An antibody Fv against a PadR domain protein

Our starting design was an antibody Fv, modelled against the strands and neighbouring loops of a transcription regulator PadR N-terminal domain-containing protein from Gemmatimonadota. Every structure and every shift in binding was computed, and none was confirmed by measurement.

The target sequence: MGGTSYLGEFEHMVLAAVLRLGQQAYGSAIIREIQRETGRRVPSGSLSVTLDRLETKGHLRSRMGSPDPNRGGRPKRFVTVTEAGLQAIREARTAMLNLWSGLETRLDQS

The starting design: VH: EVQLVESGGGLVQPGRSLRLSCTASGFTLSKYYMDWVRQAPGKGLEWVAEIMNNALSIHTEYAESVKGRFTISRDDSKSIVYLQMNSLRTEDTALYYCTRQESVPIGGKFYDAMDVWGKGTTVTVSS VL: DIQMTQSPSSVSASVGDRVTITCRASQSVSSYLNWYQQKPGKAPKLLIYKASILHSGVPSRFSGSGSGTDFTLTISSLQPEDFASYFCQQSNFHKLTFGGGTKVEME

Predicted starting complex, target first:
């Protein structure tokens, strides 16, 4: 699995949120992190589909956390960014910043 | 040749510390998760710790029996993995193996398995 | 933590026998189940990953099956070099866990 798949905007946001959360990157934490930093609301079903897609692309890996007696034994799904995922987000960030080059001043002017 | 060589074992008293080293050769350490697994004399295998290869932050996991006392770390530039063992107890007596996790992508998932093992280094904790 | 229960703890067998070892997980580990072989005085070796896939160089008399909580390792015709201990190990959950082991010894 690998290739030249492009990151969608939301995939980019998800990978960044996972990197920011470190070892604590699981579903609801990712949703809260994206909302905190960007204001974008994230439906849980949309996140789940995106996490699956990113893992299929080889950009994420997942393992379950320990069973949690306080949650009826339901474990959280923890995700980490792979080396390929890190490369993908670096490339996406660079491309986007290249497009922004020279626009910030123009956008701030009325 | 892919190889893992453990060192640093020995005889120590309870409450003391030891640092184990695992020297990797024949592969790029930074591409792999690495684990420590121990085996007490005449007993089965017990997973001890894992260190992941996330370059932006270090992800580690520990068995409950060693959490707070042991620290796994890696120096990818030297191709070495460490296990710092503090507050040692007699039940920590074991042969300690260093292992490499191979991640095989199948059907959009990663399947991890310990495909390379060292010969181990013996730690004896006794008064 | 996920408990891995292996049975039997030992089995006496003769060359040519079919040997079956079972492994049960306390929660579903999907197909994230590995088998290792350990000969006396040696480090373990990977036999099977993803429940049923033979690691490179493993003879075809070894097979694995199962998914979820119940798994088996089968040696279809035991050879002299197969007298060893066998361990299952799950990798679905962060805190990796091994089964207690099964010693296959000469009758």
């Amino acid at each position: 699995m690998g290739g030249t798949s492009y990151l969608g905007e939301f995939e980019h946001m998800v990978l960044a949120a996972v990197l920011r959360l470190g070892q604590q990157a699981y579903g609801s934490a990712i949703i809260r992190e994206i909302q905190r930093e960007t204001g974008r609301r994230v439906p849980s079903g949309s996140l789940s589909v995106t996490l699956d897609r990113l893992e299929t692309k080889g950009h994420l890996r997942s393992r379950m956390g320990s069973p949690d007696p306080n949650r009826g034994g339901r474990p959280k799904r923890f995700v980490t960014v792979t080396e390929a995922g890190l490369q993908a987000i670096r490339e996406a960030r660079t491309a986007m910043l290249n497009l922004w080059s020279g626009l910030e001043t123009r956008l701030d002017q009325s | 040749e892919v190889q893992l060589v453990e060192s640093g074992g020995g005889l120590v008293q309870p409450g003391r510390s030891l640092r184990l080293s695992c020297t990797a050769s024949g592969f790029t350490l930074s591409k792999y998760y690495m684990d420590w697994v121990r085996q007490a004399p005449g007993k089965g295998l017990e997973w001890v710790a894992e260190i992941m290869n996330n370059a932006l932050s270090i992800h580690t996991e520990y068995a409950e029996s060693v959490k707070g006392r042991f620290t796994i770390s890696r120096d990818d530039s030297k191709s070495i993995v460490y296990l710092q063992m503090n507050s040692l107890r007699t039940e920590d007596t074991a042969l300690y193996y260093c292992t490499r996790q191979e991640s095989v992508p199948i059907g959009g998932k990663f399947y991890d398995a310990m495909d390379v093992w060292g010969k181990g280094t013996t730690v004896t904790v006794s008064s | 933590d996920i408990q891995m229960t292996q049975s039997p703890s030992s089995v006496s067998a003769s060359v040519g026998d079919r040997v079956t070892i079972t492994c049960r997980a306390s929660q579903s580990v999907s197909s994230y189940l590995n088998w290792y072989q350990q000969k006396p005085g040696k480090a373990p070796k990977l036999l099977i990953y993803k429940a049923s896939i033979l690691h490179s160089g493993v003879p075809s008399r070894f097979s694995g099956s199962g998914s979820g909580t119940d798994f088996t390792l089968t040696i279809s015709s035991l050879q002299p070099e197969d007298f060893a201990s066998y361990f299952c190990q799950q990798s679905n959950f962060h805190k990796l866990t091994f089964g207690g082991g099964t010693k296959v010894e000469m009758e």

Residue numbers ran sequentially along each chain. Heavy Tyr33, Glu50, Ser103, Phe110 and Asp112 gathered around target Arg61 and Arg63, while heavy Lys109 paired with target Glu55 and heavy Leu56 lay against target Leu19 and Leu86. Light CDR3 ran alongside target Met64, backbone to backbone. Each candidate was made from the best design so far, which I'll call the parent sequence.

We began with heavy Tyr33Arg, and the predicted advantage went to the parent sequence by a wide margin. The tyrosine had rested on target Arg61 and hydrogen-bonded to it and to target Thr80. The candidate could not be placed reliably, plausibly because a positive charge had replaced a ring lying against an arginine.

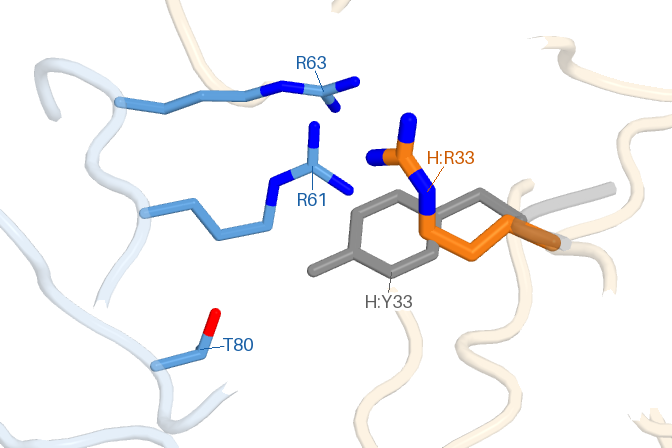
Heavy Tyr33Arg, with the old side chain in gray, the new one in orange, and target Arg61, Arg63 and Thr80 in blue. Here and below, any dashes link polar atoms that lie close in one sampled model; some don't hold up in repeat predictions, and the text doesn't count them.

The candidate with heavy Asn53Lys and Ser57Thr was predicted to engage the target more strongly, and both changes were carried forward. Heavy position 53 made no lasting contact either way. The serine had only grazed target Gly22, whereas threonine settled against it, and heavy Ala55 gained contact with target Leu86. Closer packing may have helped, but neither change was tested alone.

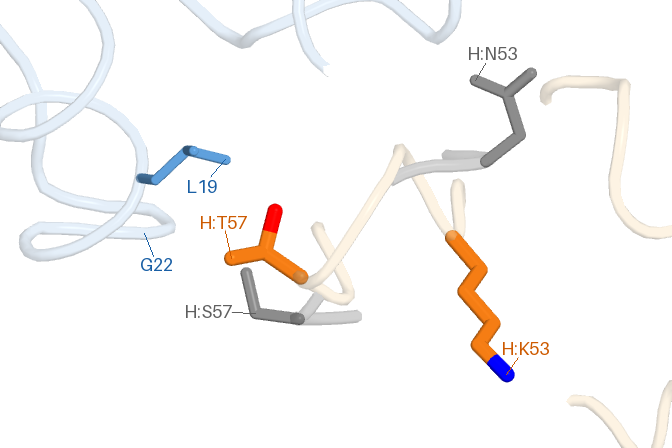
Heavy Ser57Thr and Asn53Lys, with target Leu19 and Gly22.

Heavy Asp112Trp was expected to bind far less tightly than the parent sequence. The aspartate had formed salt bridges with target Arg61 and Arg63. Tryptophan offered bulk and no charge, which probably explained why no convincing complex emerged.

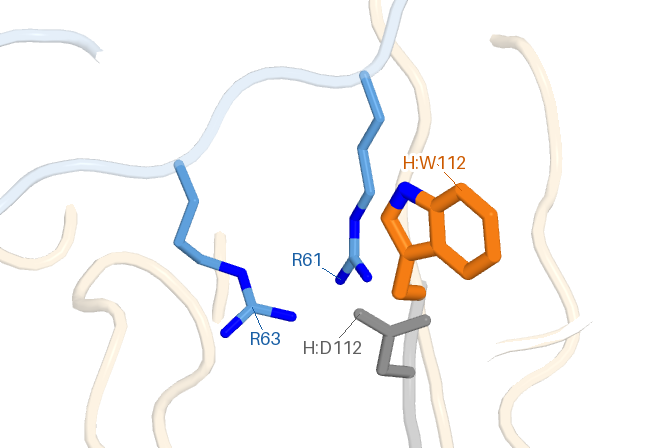
Heavy Asp112Trp, with target Arg61 and Arg63.

According to the prediction, heavy Tyr33Glu made the antibody worse at holding the target. It traded the ring's packing against target Arg61 for salt bridges to target Arg61 and Arg63. Since both charges had now lost here, the aromatic ring seemed to matter more than charge pairing.

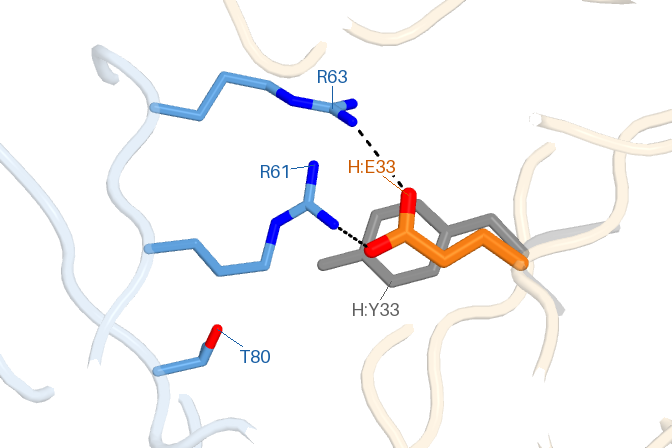
Heavy Tyr33Glu, with target Arg61, Arg63 and Thr80.

For heavy Ile58Val with light Ser91Lys, the computed outcome was strongly negative for binding. The isoleucine had brushed target Gln23, and the serine target Arg63, but the candidate's placement was uncertain. Repulsion between the lysine and target Arg63 was a reasonable suspect, although the valine could not be cleared.

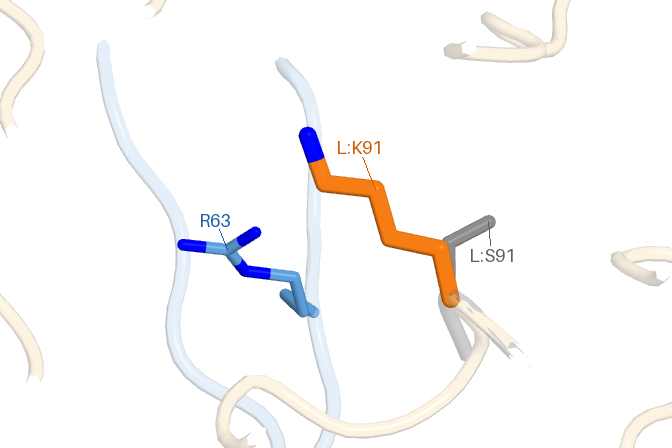
Light Ser91Lys, with target Arg63.

Heavy Ser103Asp was evaluated next, and it hurt predicted binding badly. The serine had hydrogen-bonded to target Arg61, and with aspartate the model found no dependable binding position. An acid beside an arginine sounded attractive, but this spot may have suited only a small, neutral partner.

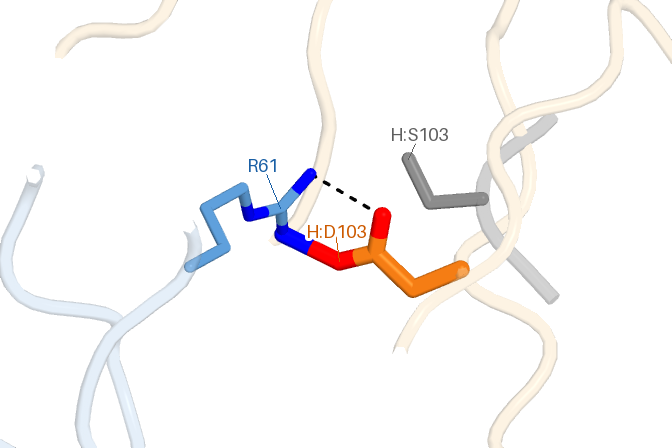
Heavy Ser103Asp, with target Arg61.

With heavy Met52Arg and Glu102Lys, the predicted advantage went to the candidate, which became the parent sequence. Neither original residue had touched the target consistently, nor did the new lysine. Heavy Glu61 gained a hydrogen bond to target Gln23, yet the new arginine sat near target Arg63, where we would expect repulsion. The contacts did not really explain this gain.

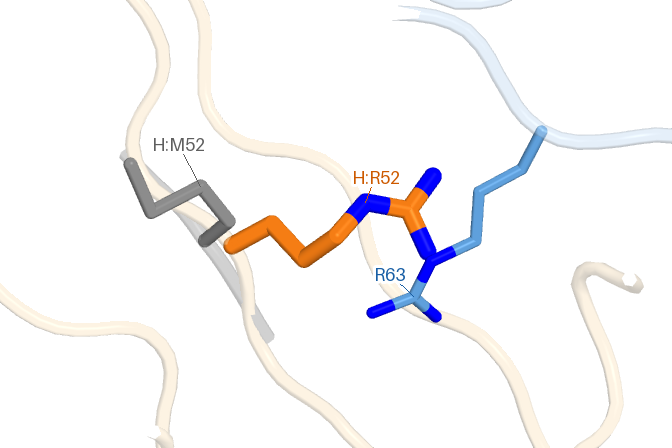
Heavy Met52Arg, with target Arg63.

The heavy Lys109Leu candidate engaged the target far less strongly in the prediction. Leucine still touched target Glu55 but could not keep the lysine's salt bridge to it. Elsewhere, heavy Thr57 regained contact with target Gly22, and heavy Glu61 lost its bond to target Gln23. The missing charge pair was the likeliest cause, apparently outweighing any relief from removing a positive charge near target Arg77.

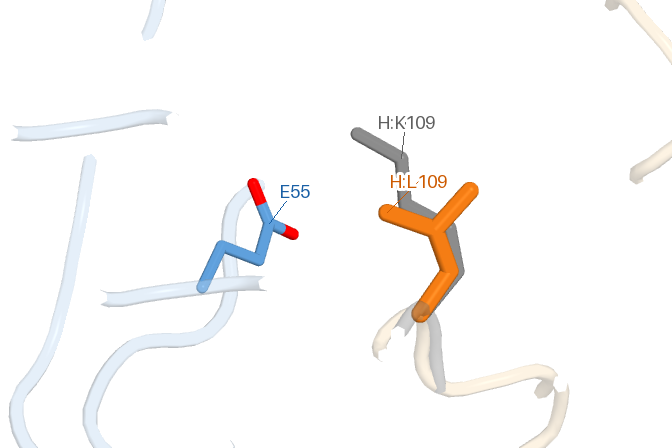
Heavy Lys109Leu, with target Glu55.

Heavy Ala113Gly was expected to bind about as well as the parent sequence, and it was not kept. Neither residue at this CDR3 position held a contact with the target, so the methyl group seemed to matter little.

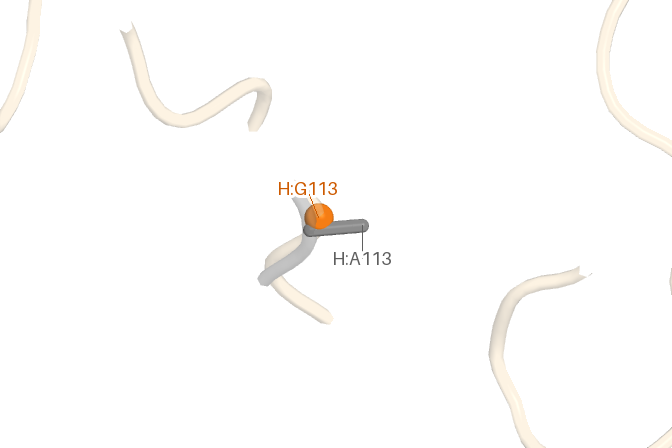
Heavy Ala113Gly, with no target residue near enough to draw.

By the prediction, light Asn92Asp with Lys95His made the antibody much worse at holding the target. The asparagine had shared a backbone hydrogen bond with target Met64, and the lysine had skimmed target Ser66. Aspartate could in principle have kept that bond, yet no trustworthy arrangement appeared. Together the changes made the loop more negative and may have unsettled it, but the contacts gave no clear reason.

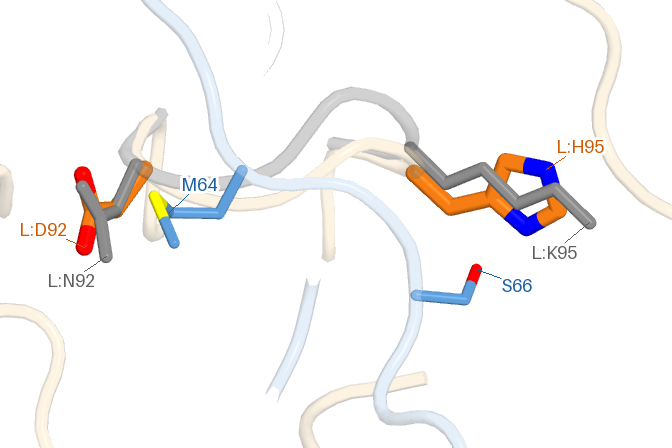
Light Asn92Asp and Lys95His laid onto the parent sequence's pose, with target Met64 and Ser66.

For light His94Leu, the computed outcome was positive for binding, and the change was carried forward. Leucine kept the histidine's packing against target Arg63 and Gly65 and its backbone bond to target Met64. It also reached target Phe78, which histidine had touched at the start but no longer did in the parent sequence. A nonpolar side chain probably fitted that ring better, and the gain came even though heavy Glu61 lost its hydrogen bond to target Gln23.

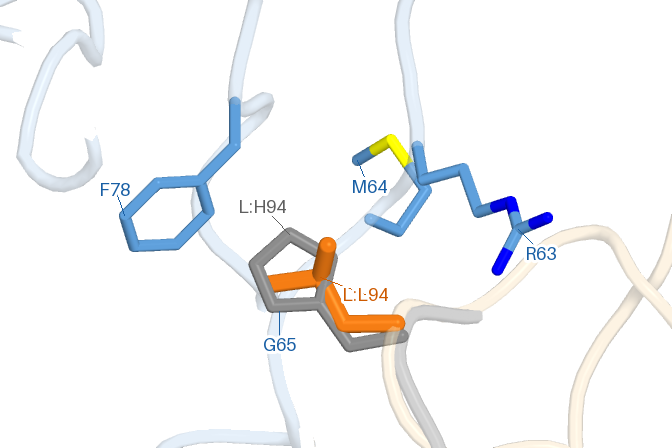
Light His94Leu, with target Arg63, Met64, Gly65 and Phe78.

Heavy Asn54Gln and Ala55Tyr were evaluated together, and they hurt predicted binding. Glutamine lay against target Thr80 as asparagine had. Tyrosine kept the alanine's contact with target Leu86 but lost target Val81. Although heavy His59 picked up target Gly22, heavy Leu56 came away from target Leu19 and Leu86. The added bulk may have lifted heavy CDR2 off this hydrophobic patch.

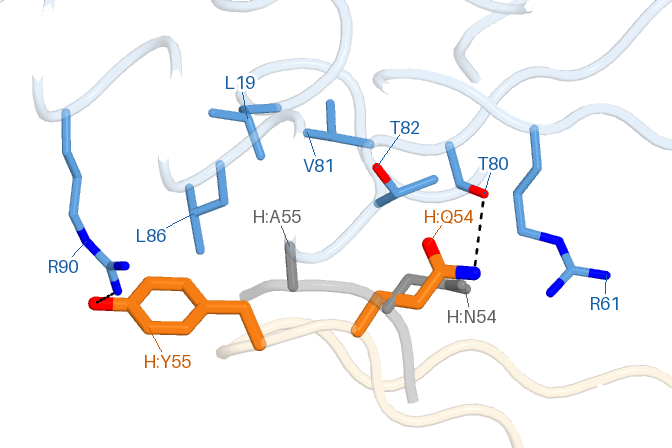
Heavy Ala55Tyr and Asn54Gln, with target residues including Leu19, Thr80, Val81 and Leu86.

When light Asn92Gly with Leu94Pro was compared, the predicted advantage lay heavily with the parent sequence. Both original residues had bonded to the backbone of target Met64, and the leucine had also nestled against target Arg63, Gly65 and Phe78. The candidate could not be positioned with any assurance. Glycine's flexibility, or proline's rigid backbone and missing amide hydrogen, could have disrupted that pairing.

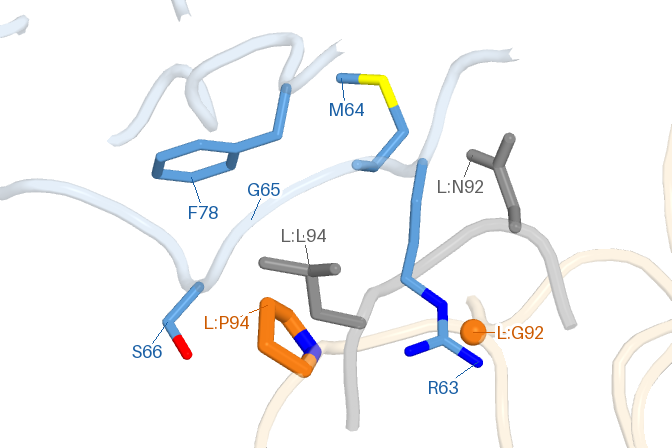
Light Leu94Pro and Asn92Gly, with target Arg63, Met64, Gly65, Ser66 and Phe78.

Heavy Asp112Arg was expected to bind far less tightly than the parent sequence. It put a positive charge where aspartate had bridged target Arg61 and Arg63, and no credible complex was found. Taken with the tryptophan result, this suggested that the position depended on its compact acid.

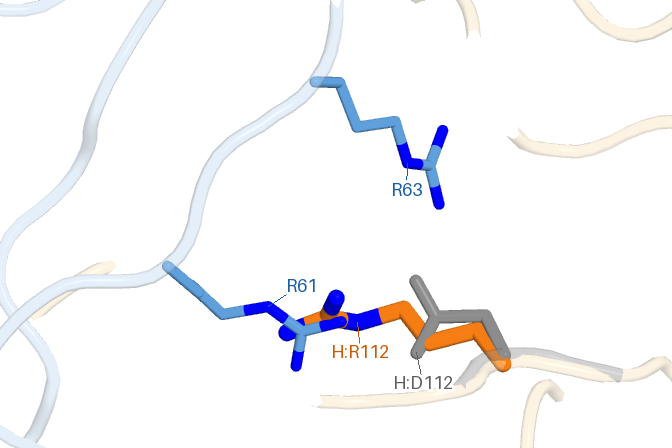
Heavy Asp112Arg laid onto the parent sequence's pose, with target Arg61 and Arg63.

The best design overall carried heavy Met52Arg, Asn53Lys, Ser57Thr and Glu102Lys, together with light His94Leu. It was predicted to bind far better than the start, and its interface was modelled with confidence.

The final design: VH: EVQLVESGGGLVQPGRSLRLSCTASGFTLSKYYMDWVRQAPGKGLEWVAEIRKNALTIHTEYAESVKGRFTISRDDSKSIVYLQMNSLRTEDTALYYCTRQKSVPIGGKFYDAMDVWGKGTTVTVSS VL: DIQMTQSPSSVSASVGDRVTITCRASQSVSSYLNWYQQKPGKAPKLLIYKASILHSGVPSRFSGSGSGTDFTLTISSLQPEDFASYFCQQSNFLKLTFGGGTKVEME

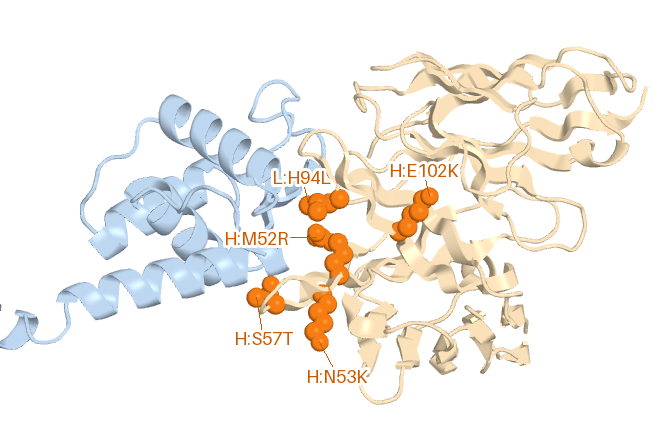
The whole final complex, with the target in pale blue, the antibody in pale orange, and side chains that differ from the start as orange spheres.

So what did this target want from a binder? Around target Arg61 and Arg63, the predictions favored an aspartate at heavy 112, an aromatic ring at heavy 33 and a small, neutral hydrogen-bonding residue at heavy 103. Heavy Glu50 and Phe110 also met these arginines but were never varied. Opposite target Glu55, the predictions favored a positive charge at heavy 109. They also preferred a light CDR3 whose backbone paired with target Met64, a leucine at light 94 against target Phe78, and compact residues at heavy 54 and 55 that left heavy Leu56 on the target's leucines.

They disfavored removing the established salt bridges, crowding that part of heavy CDR2, and each paired change tried in light CDR3. Charge alone was a poor guide: new acids beside the target's arginines lost, while a candidate with a new arginine near them won. The predictions favored keeping the existing charge pairs and refining the packing around them.